# A nanobody on the loops and helices of HisH

The surface covered by this nanobody was a glycine-rich loop with a methionine in it, bordered by helices and scattered charged side chains. It belonged to the imidazole glycerol phosphate synthase subunit HisH of an Actinomycetes bacterium. All structures and binding outcomes described here were computed, and none was measured.

Target sequence: MVKLIEIIDLEVCNVVSISNMFENLGFETRIVKSPGDLANGKKLILPGVGTFEPASRKLFELGWGDYLRSNKEDFELMGICIGMHLLGHGSDEGSGMGLGFIDATAKLIETKSASVPHVGWEELEIVKSNRTLDSSVFNKFYFSHSYYMSCDDKTDIDAVFHYGGDKFPAVISKGNIIGVQFHPEKSHRYGARLLESFASFNV

Starting nanobody: QVQLQESGGGLVQAGGSLRLSCVASGRLSDSHEMVWFRQAPGKERKFVAAIFGKYTNYAESVKGRFTISRDNAKNTVHLQMNSLKPEDTAVYYCHSYNYSDGQHYWGKGTQVTVSS

Computed backbone of the complex, before any changes:
Amino acid sequence: MVKLIEIIDLEVCNVVSISNMFENLGFETRIVKSPGDLANGKKLILPGVGTFEPASRKLFELGWGDYLRSNKEDFELMGICIGMHLLGHGSDEGSGMGLGFIDATAKLIETKSASVPHVGWEELEIVKSNRTLDSSVFNKFYFSHSYYMSCDDKTDIDAVFHYGGDKFPAVISKGNIIGVQFHPEKSHRYGARLLESFASFNV
Amino acid sequence: QVQLQESGGGLVQAGGSLRLSCVASGRLSDSHEMVWFRQAPGKERKFVAAIFGKYTNYAESVKGRFTISRDNAKNTVHLQMNSLKPEDTAVYYCHSYNYSDGQHYWGKGTQVTVSS
């Protein structure tokens, strides 16, 4: 079994539920606050909730910006919710730079027939193969957000969800970098299956 | 409060260069993010480049051709634009977000026109 998942703690959200889900699946976890705390740095989770700016500030203050950009080819990284937004250039939500791994900017959801924030369960429409996202099973996840990733290159989008008559990115990826807008840790067996697929894939 | 003013736009032939400047009336520091956006007529405003401390990000379409830099002593941010293409034609806006009041601050924009 692939053994260690390292969860980056930017001190902007409670990372324990993510750690618990991986451990219930049989993976070892470490919660790490800075790159110096990494054991092997091969399977990384970048979670976040709330607003973009505090997460961005902590990412760079704690040394993650330098580490992740310098070692991009050496790990698999999943960004969750605000962590997904950190994979791009920045957010219209507020000040702060992203990692620039994916050519995208977070933008406010604007739709004619649905409320913002978007809160609830959505089924995904898979539009491109992704080794972490299994198209042979039902994919339904919990969303809670007001901003979405606007990708300049549509081939970076692996799955979408439908909201208010529009389509929005749910899963994006480029190389070893994957971002998910939903919360796998709040998505019961569907979330567990996705996290297991990420953890089991060998670099 | 930060007020922003862009300058340095103009008409240039394809393959040419321009240097845009954005002067802030308030104090800038390395803890402030400064961003260049551009907007072509009838199109949405798009990210071009950002600077935050020593870190920079670039849209893929400008990477290798454009360089963002800042001079905190002069409260100025620059965008050096080389190897310009007609698709770079747009109004270029300087932007800052002030976390303390939650407001976006934009300059009035400077027109860049690249002729073929």
């Amino acid at each position: 079994m692939v053994k260690l998942i390292e969860i980056i703690d930017l001190e902007v959200c409670n990372v324990v539920s993510i750690s618990n889900m991986f451990e219930n699946l049989g993976f070892e976890t470490r919660i790490v606050k800075s790159p110096g705390d990494l054991a092997n740095g091969k399977k990384l989770i970048l979670p976040g909730v709330g607003t973009f700016e505090p997460a961005s500030r902590k990412l760079f203050e704690l040394g993650w910006g330098d580490y992740l950009r310098s070692n991009k080819e050496d790990f698999e990284l999943m960004g969750i919710c605000i962590g997904m937004h950190l994979l791009g250039h920045g957010s219209d939500e507020g000040s702060g730079m992203g990692l620039g791994f994916i050519d995208a900017t977070a933008k406010l959801i604007e739709t004619k027939s649905a409320s913002v924030p978007h809160v609830g369960w959505e089924e995904l429409e898979i539009v491109k193969s992704n080794r972490t996202l299994d198209s042979s099973v039902f994919n339904k996840f919990y969303f809670s957000h007001s901003y979405y990733m606007s990708c300049d290159d549509k081939t970076d989008i692996d799955a979408v969800f439908h909201y208010g008559g529009d389509k929005f990115p749910a899963v994006i990826s480029k190389g070893n970098i994957i971002g998910v807008q939903f919360h796998p840790e709040k998505s019961h067996r569907y979330g567990a299956r996705l996290l297991e697929s990420f953890a089991s894939f060998n670099v | 409060q930060v007020q922003l003013q862009e300058s340095g736009g103009g008409l240039v032939q394809a393959g040419g260069s321009l240097r845009l400047s954005c002067v802030a009336s308030g104090r800038l520091s390395d803890s402030h993010e400064m961003v260049w956006f551009r907007q072509a007529p009838g199109k949405e405003r798009k990210f071009v480049a950002a600077i935050f401390g020593k870190y920079t990000n670039y849209a893929e379409s400008v990477k290798g051709r454009f360089t963002i830099s800042r001079d905190n002593a002069k409260n100025t941010v620059h965008l050096q634009m080389n190897s310009l293409k007609p698709e770079d034609t747009a109004v270029y806006y300087c932007h800052s977000y002030n976390y303390s009041d939650g407001q976006h601050y934009w300059g009035k924009g400077t027109q860049v026109t690249v002729s073929s």

Residues were numbered sequentially along each chain, without an antibody numbering scheme. Each mutant was made from the best design so far, called the template, and compared with it.

At the outset, the binder's CDR2 gathered around target M97 and reached the helical residues F60, D66 and R69. CDR1 and CDR3 met the target loop between D92 and G96, while framework residues E44 and K46 formed salt bridges with target K107 and D152.

## CDR2 around the target's M97 and D66

When F52W and Y58L were introduced into CDR2, the prediction was much looser binding. Binder F52 had rested on target M97, and Y58 had only grazed target H89. The mutant could not be placed reliably, so neither mutation could be singled out.

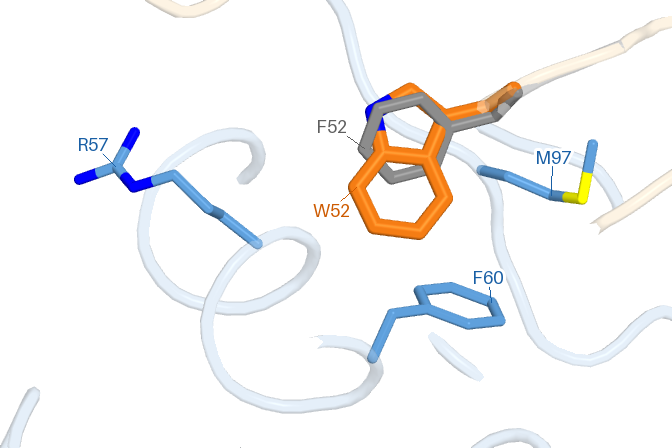
F52W is laid onto the earlier pose near R57, F60 and M97, with the old side chain gray, the new one orange and target residues blue. In every panel, a dashed line is a polar contact in that particular model; the text follows the consensus of the predictions, so the two can differ.

Where F52K was made alone, predicted affinity fell steeply, again without a dependable pose. A charged lysine was probably a poor substitute for a nonpolar ring against the hydrophobic side chain of target M97.

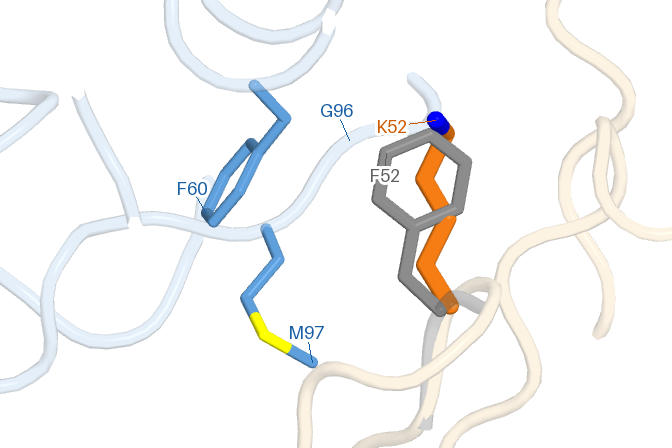
F52K is laid onto the earlier pose beside target F60, G96 and M97.

Y58G probably made a worse binder. Tyrosine and glycine alike had only marginal contact with target H89, so the contacts did not explain the loss.

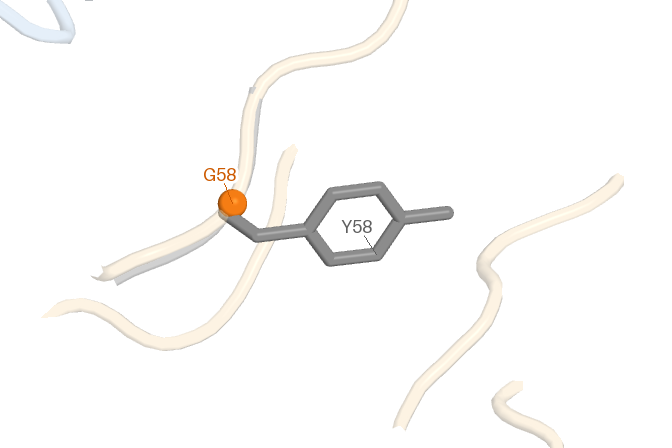
Y58G is shown with no target residue near enough to draw.

Carrying Y55H, the modelled complex appeared less stable. Binder Y55 had packed against target F60, D66 and M97 and hydrogen-bonded to D66. Histidine kept F60 and M97 but lost D66, and the neighbouring salt bridge from binder K54 to D66 also disappeared. The shorter side chain seemed unable to span both the hydrophobic patch and the carboxylate.

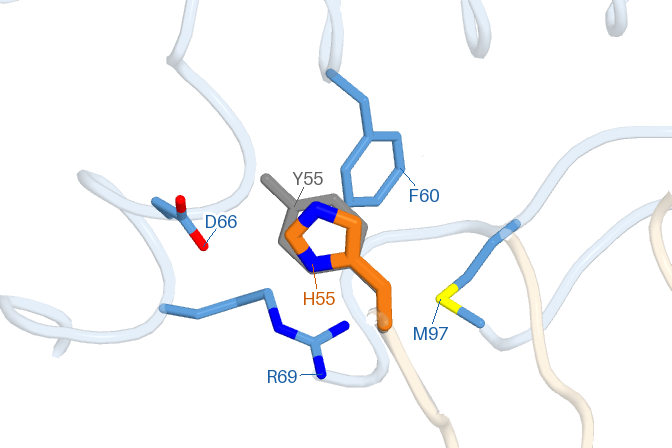
Y55H is shown with target F60, D66, R69 and M97.

K54Y sent predicted affinity down. The salt bridge to target D66 gave way to a hydrogen bond and packing on the same residue, and binder Y99 gained contact with target R57. These apparently did not repay the loss of a charge pair.

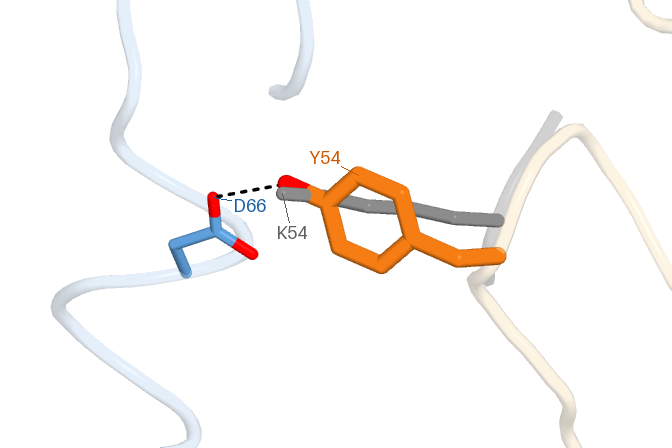
K54Y is shown beside target D66.

I51T amounted to a large predicted setback, leaving no trustworthy pose. Binder I51 had scarcely reached target M97, so lost contact was an unlikely cause. This position usually faces the nanobody's core, where a smaller, polar threonine may have supported CDR2 poorly.

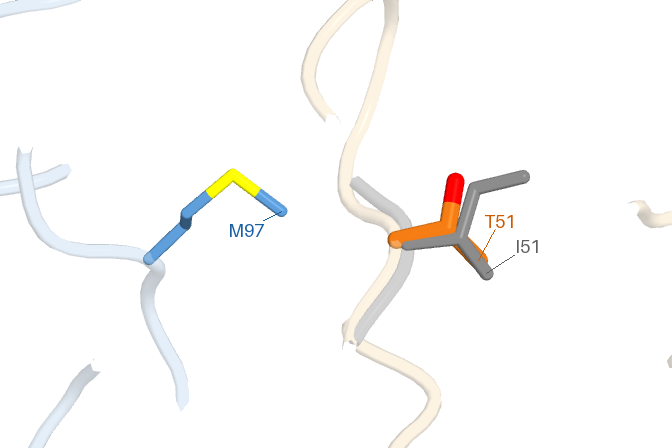
I51T is laid onto the earlier pose near target M97.

## CDR2 and CDR3 along the glycine-rich loop

When F52Y and the CDR3 mutation Y99A were introduced, tighter binding was predicted. Binder Y52 lay against target M97 as phenylalanine had. Y99 had packed on target E53, whereas alanine made no consistent contact, so the contacts offered no clear reason for the gain. This mutant became the template.

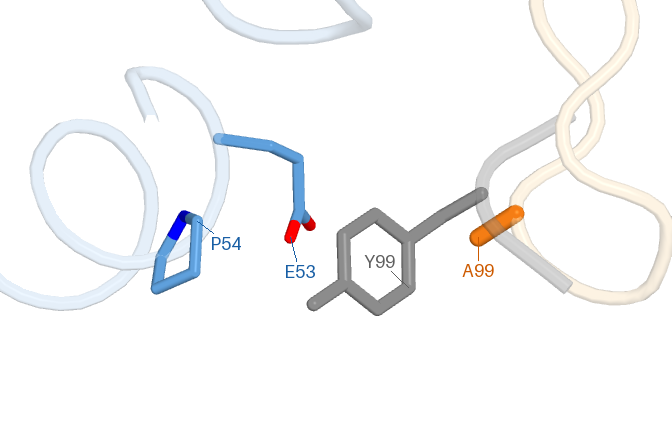
Y99A is shown near target E53 and P54.

Where N57K and Y97N were made, expected affinity slipped. Binder N57 had touched target M97 and hydrogen-bonded to R69 and the backbones of H89 and G98, while binder Y97 had lain on target G94 and S95. In the mutant's altered pose, K57 met target S91 and the backbones of G94 and G96, and N97 touched target M97. Losing an amide that could both donate and accept hydrogen bonds may have mattered, although the two mutations were not separated.

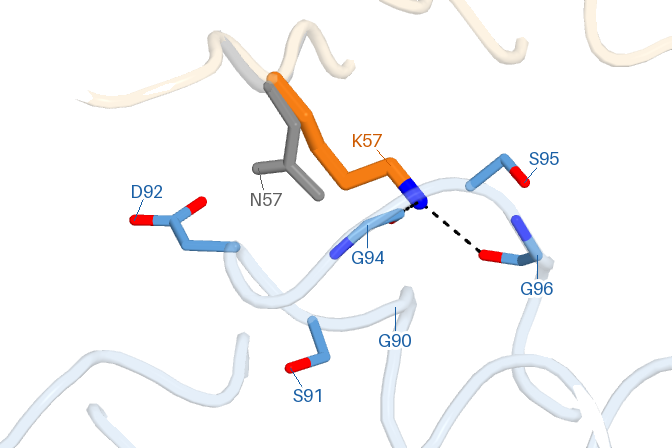
N57K is shown with the old binder laid onto the new pose, near target G90, S91, D92, G94, S95 and G96.

Y52W with Y55F probably gave a poorer binder. Both residues left target M97 as the nanobody docked elsewhere. W52 settled against target I157, V160 and K167 to P169, bonding to the K167 backbone, and F55 met C151 to K154 and I157. Extra bulk at 52 or loss of the hydroxyl at 55 could have disfavored the original site.

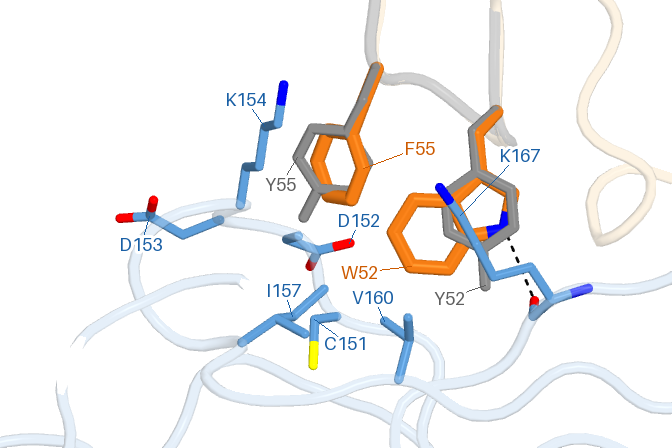
Y52W and Y55F are shown with the old binder laid onto the new pose, near target C151 to K154, I157, V160 and K167.

Carrying Y55S and H104D, the complex appeared far less stable in the prediction and had no reliable arrangement. Serine removed the ring that had spanned target F60, D66 and M97. Aspartate replaced a CDR3 histidine that had bonded to the backbone of target D92, potentially bringing like charges together. Either could have contributed.

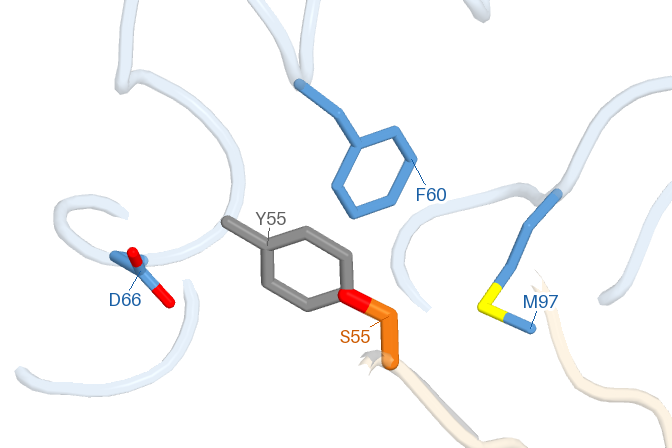
Y55S is laid onto the earlier pose beside target F60, D66 and M97.

The reversion Y52F moved predicted affinity up. Phenylalanine covered target G96 as well as M97, and binder H104 gained packing on target D92. The tyrosine hydroxyl, which had shown no bonding partner on the target, may have been a burden. This new template differed from the start only by Y99A, which isolated that mutation as favorable.

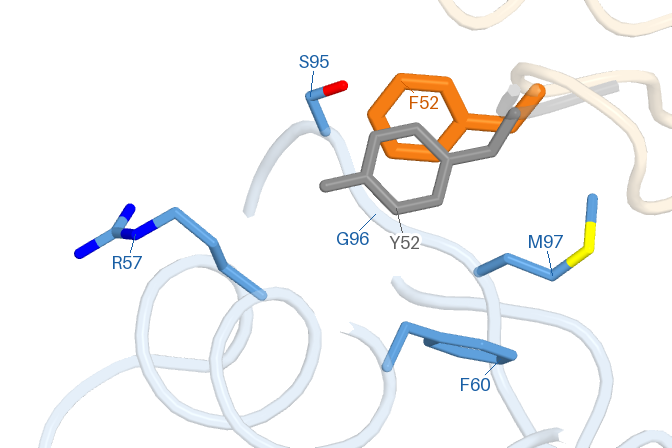
Y52F is shown with target R57, F60, S95, G96 and M97.

## The loop from S91 to M97 and its partners

E33Q, in CDR1, amounted to a neutral change in the prediction. Like glutamate, glutamine packed on target G96 and bonded to its backbone, and it also bonded to S95. The negative charge therefore seemed dispensable, but the template kept E33.

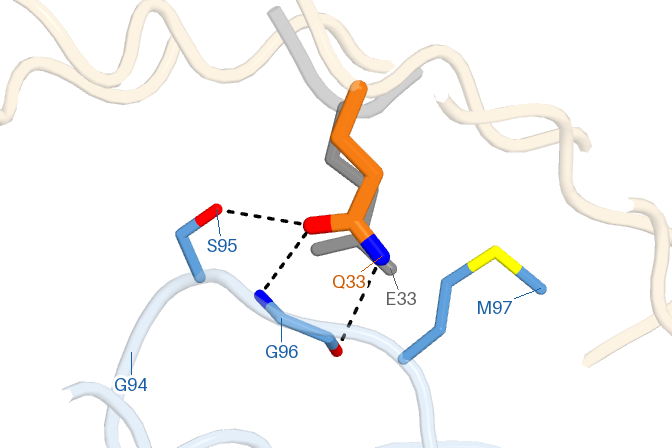
E33Q is shown beside target G94, S95, G96 and M97.

When F52L and Y97K were introduced, the models indicated tighter binding. Leucine retained target G96 and M97, and binder A50 gained contact with M97. Lysine still lay along target G94 and S95 but added hydrogen bonds to the backbones of S91 and G94. An amino group on a flexible stem plausibly suited the loop's carbonyls, though the credit could not be divided. Both mutations entered the template.

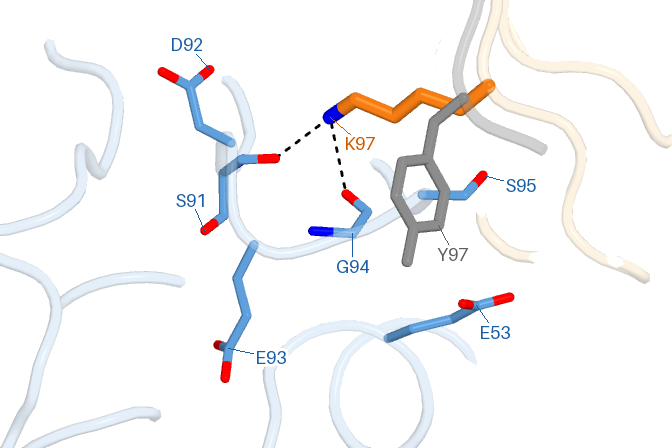
Y97K is shown with target E53 and S91 to S95.

Where A50F was made in CDR2, computed affinity dropped. Binder A50 had fitted against target M97, whereas phenylalanine met target R189 in a different pose. The original site probably lacked room for a ring.

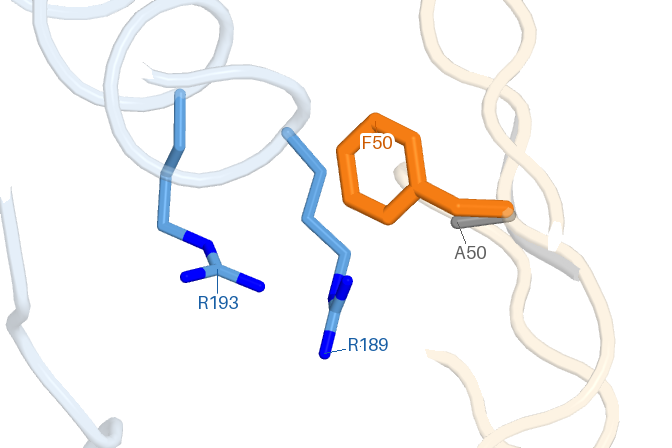
A50F is shown with the old binder laid onto the new pose, near target R189 and R193.

L52R with T56K probably made a much worse binder. Arginine kept target M97 but lost G96, while position 56 kept its backbone hydrogen bond to target R69. Binder E33, A50 and N57 lost contacts with target S95, M97 and H89, respectively. The result echoed F52K and suggested that positive charge suited position 52 poorly, although K56 near target R69 may also have cost something.

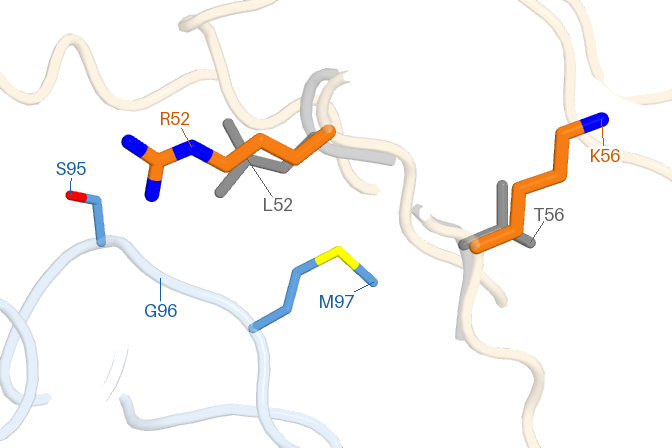
L52R and T56K are shown with target S95, G96 and M97.

Carrying the reversions K97Y and A99Y, the modelled complex appeared less stable than the template. Binder Y97 kept its packing on target G94 and S95 but lacked lysine's backbone bonds. Y99 leaned on target E53, which alanine had hardly reached, and binder A50 lost target M97. Both changes may have contributed.

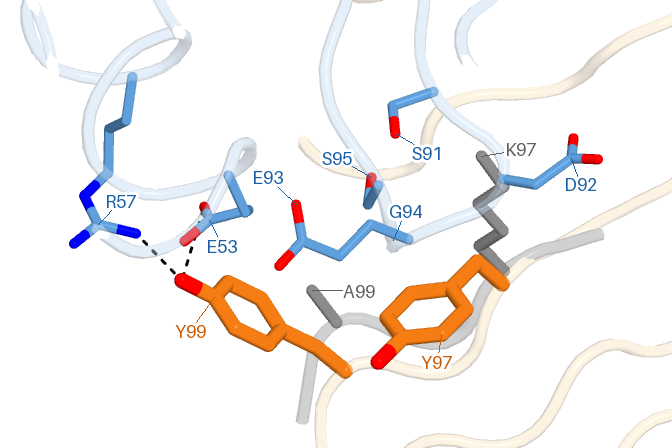
K97Y and A99Y are shown with target E53, R57 and S91 to S95.

L52F with A99Y lowered predicted affinity. Binder Y99 spread over target E53, S95 and G96, while F52 held only M97. Binder E33, A50 and N57 again lost their respective contacts with target S95, M97 and H89. The two rings may have crowded the loop and kept their neighbours from seating.

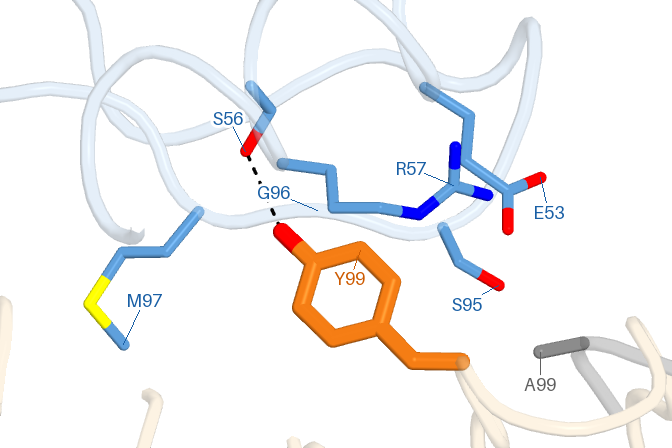
A99Y is shown with target E53, S56, R57, S95, G96 and M97.

## The interface as a whole

The best design carried F52L, Y97K and Y99A. It was predicted to bind far better than the start, with a confidently modelled interface.

Final nanobody: QVQLQESGGGLVQAGGSLRLSCVASGRLSDSHEMVWFRQAPGKERKFVAAILGKYTNYAESVKGRFTISRDNAKNTVHLQMNSLKPEDTAVYYCHSKNASDGQHYWGKGTQVTVSS

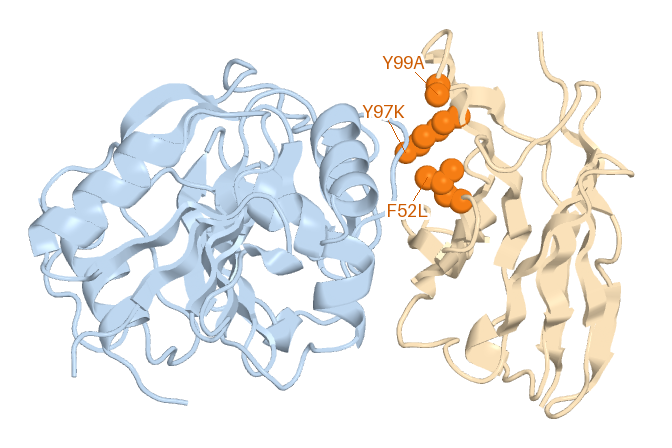
The final complex is shown with the target pale blue, the binder pale orange and side chains that differ from the start as orange spheres.

The predictions favored a close nonpolar fit around target M97, with a small alanine at binder position 50 and leucine or phenylalanine at 52. They favored binder Y55 bridging target F60, M97 and D66, with K54 pairing with D66. Along the target loop, the preferred design used binder N57 and K97 for backbone hydrogen bonds, and position 33 accepted an acid or an amide. Binder I51 and Y58 were best retained despite their scant contact. Framework salt bridges from E44, K46 and E60 to target K107, D152 and K174 completed the interface, but were never varied.

The models argued against positive charge at binder position 52, shorter side chains at 55, and bulky rings at 50 or 99. On this surface, the predictions favored compact packing and well-placed polar groups over additional aromatic contact.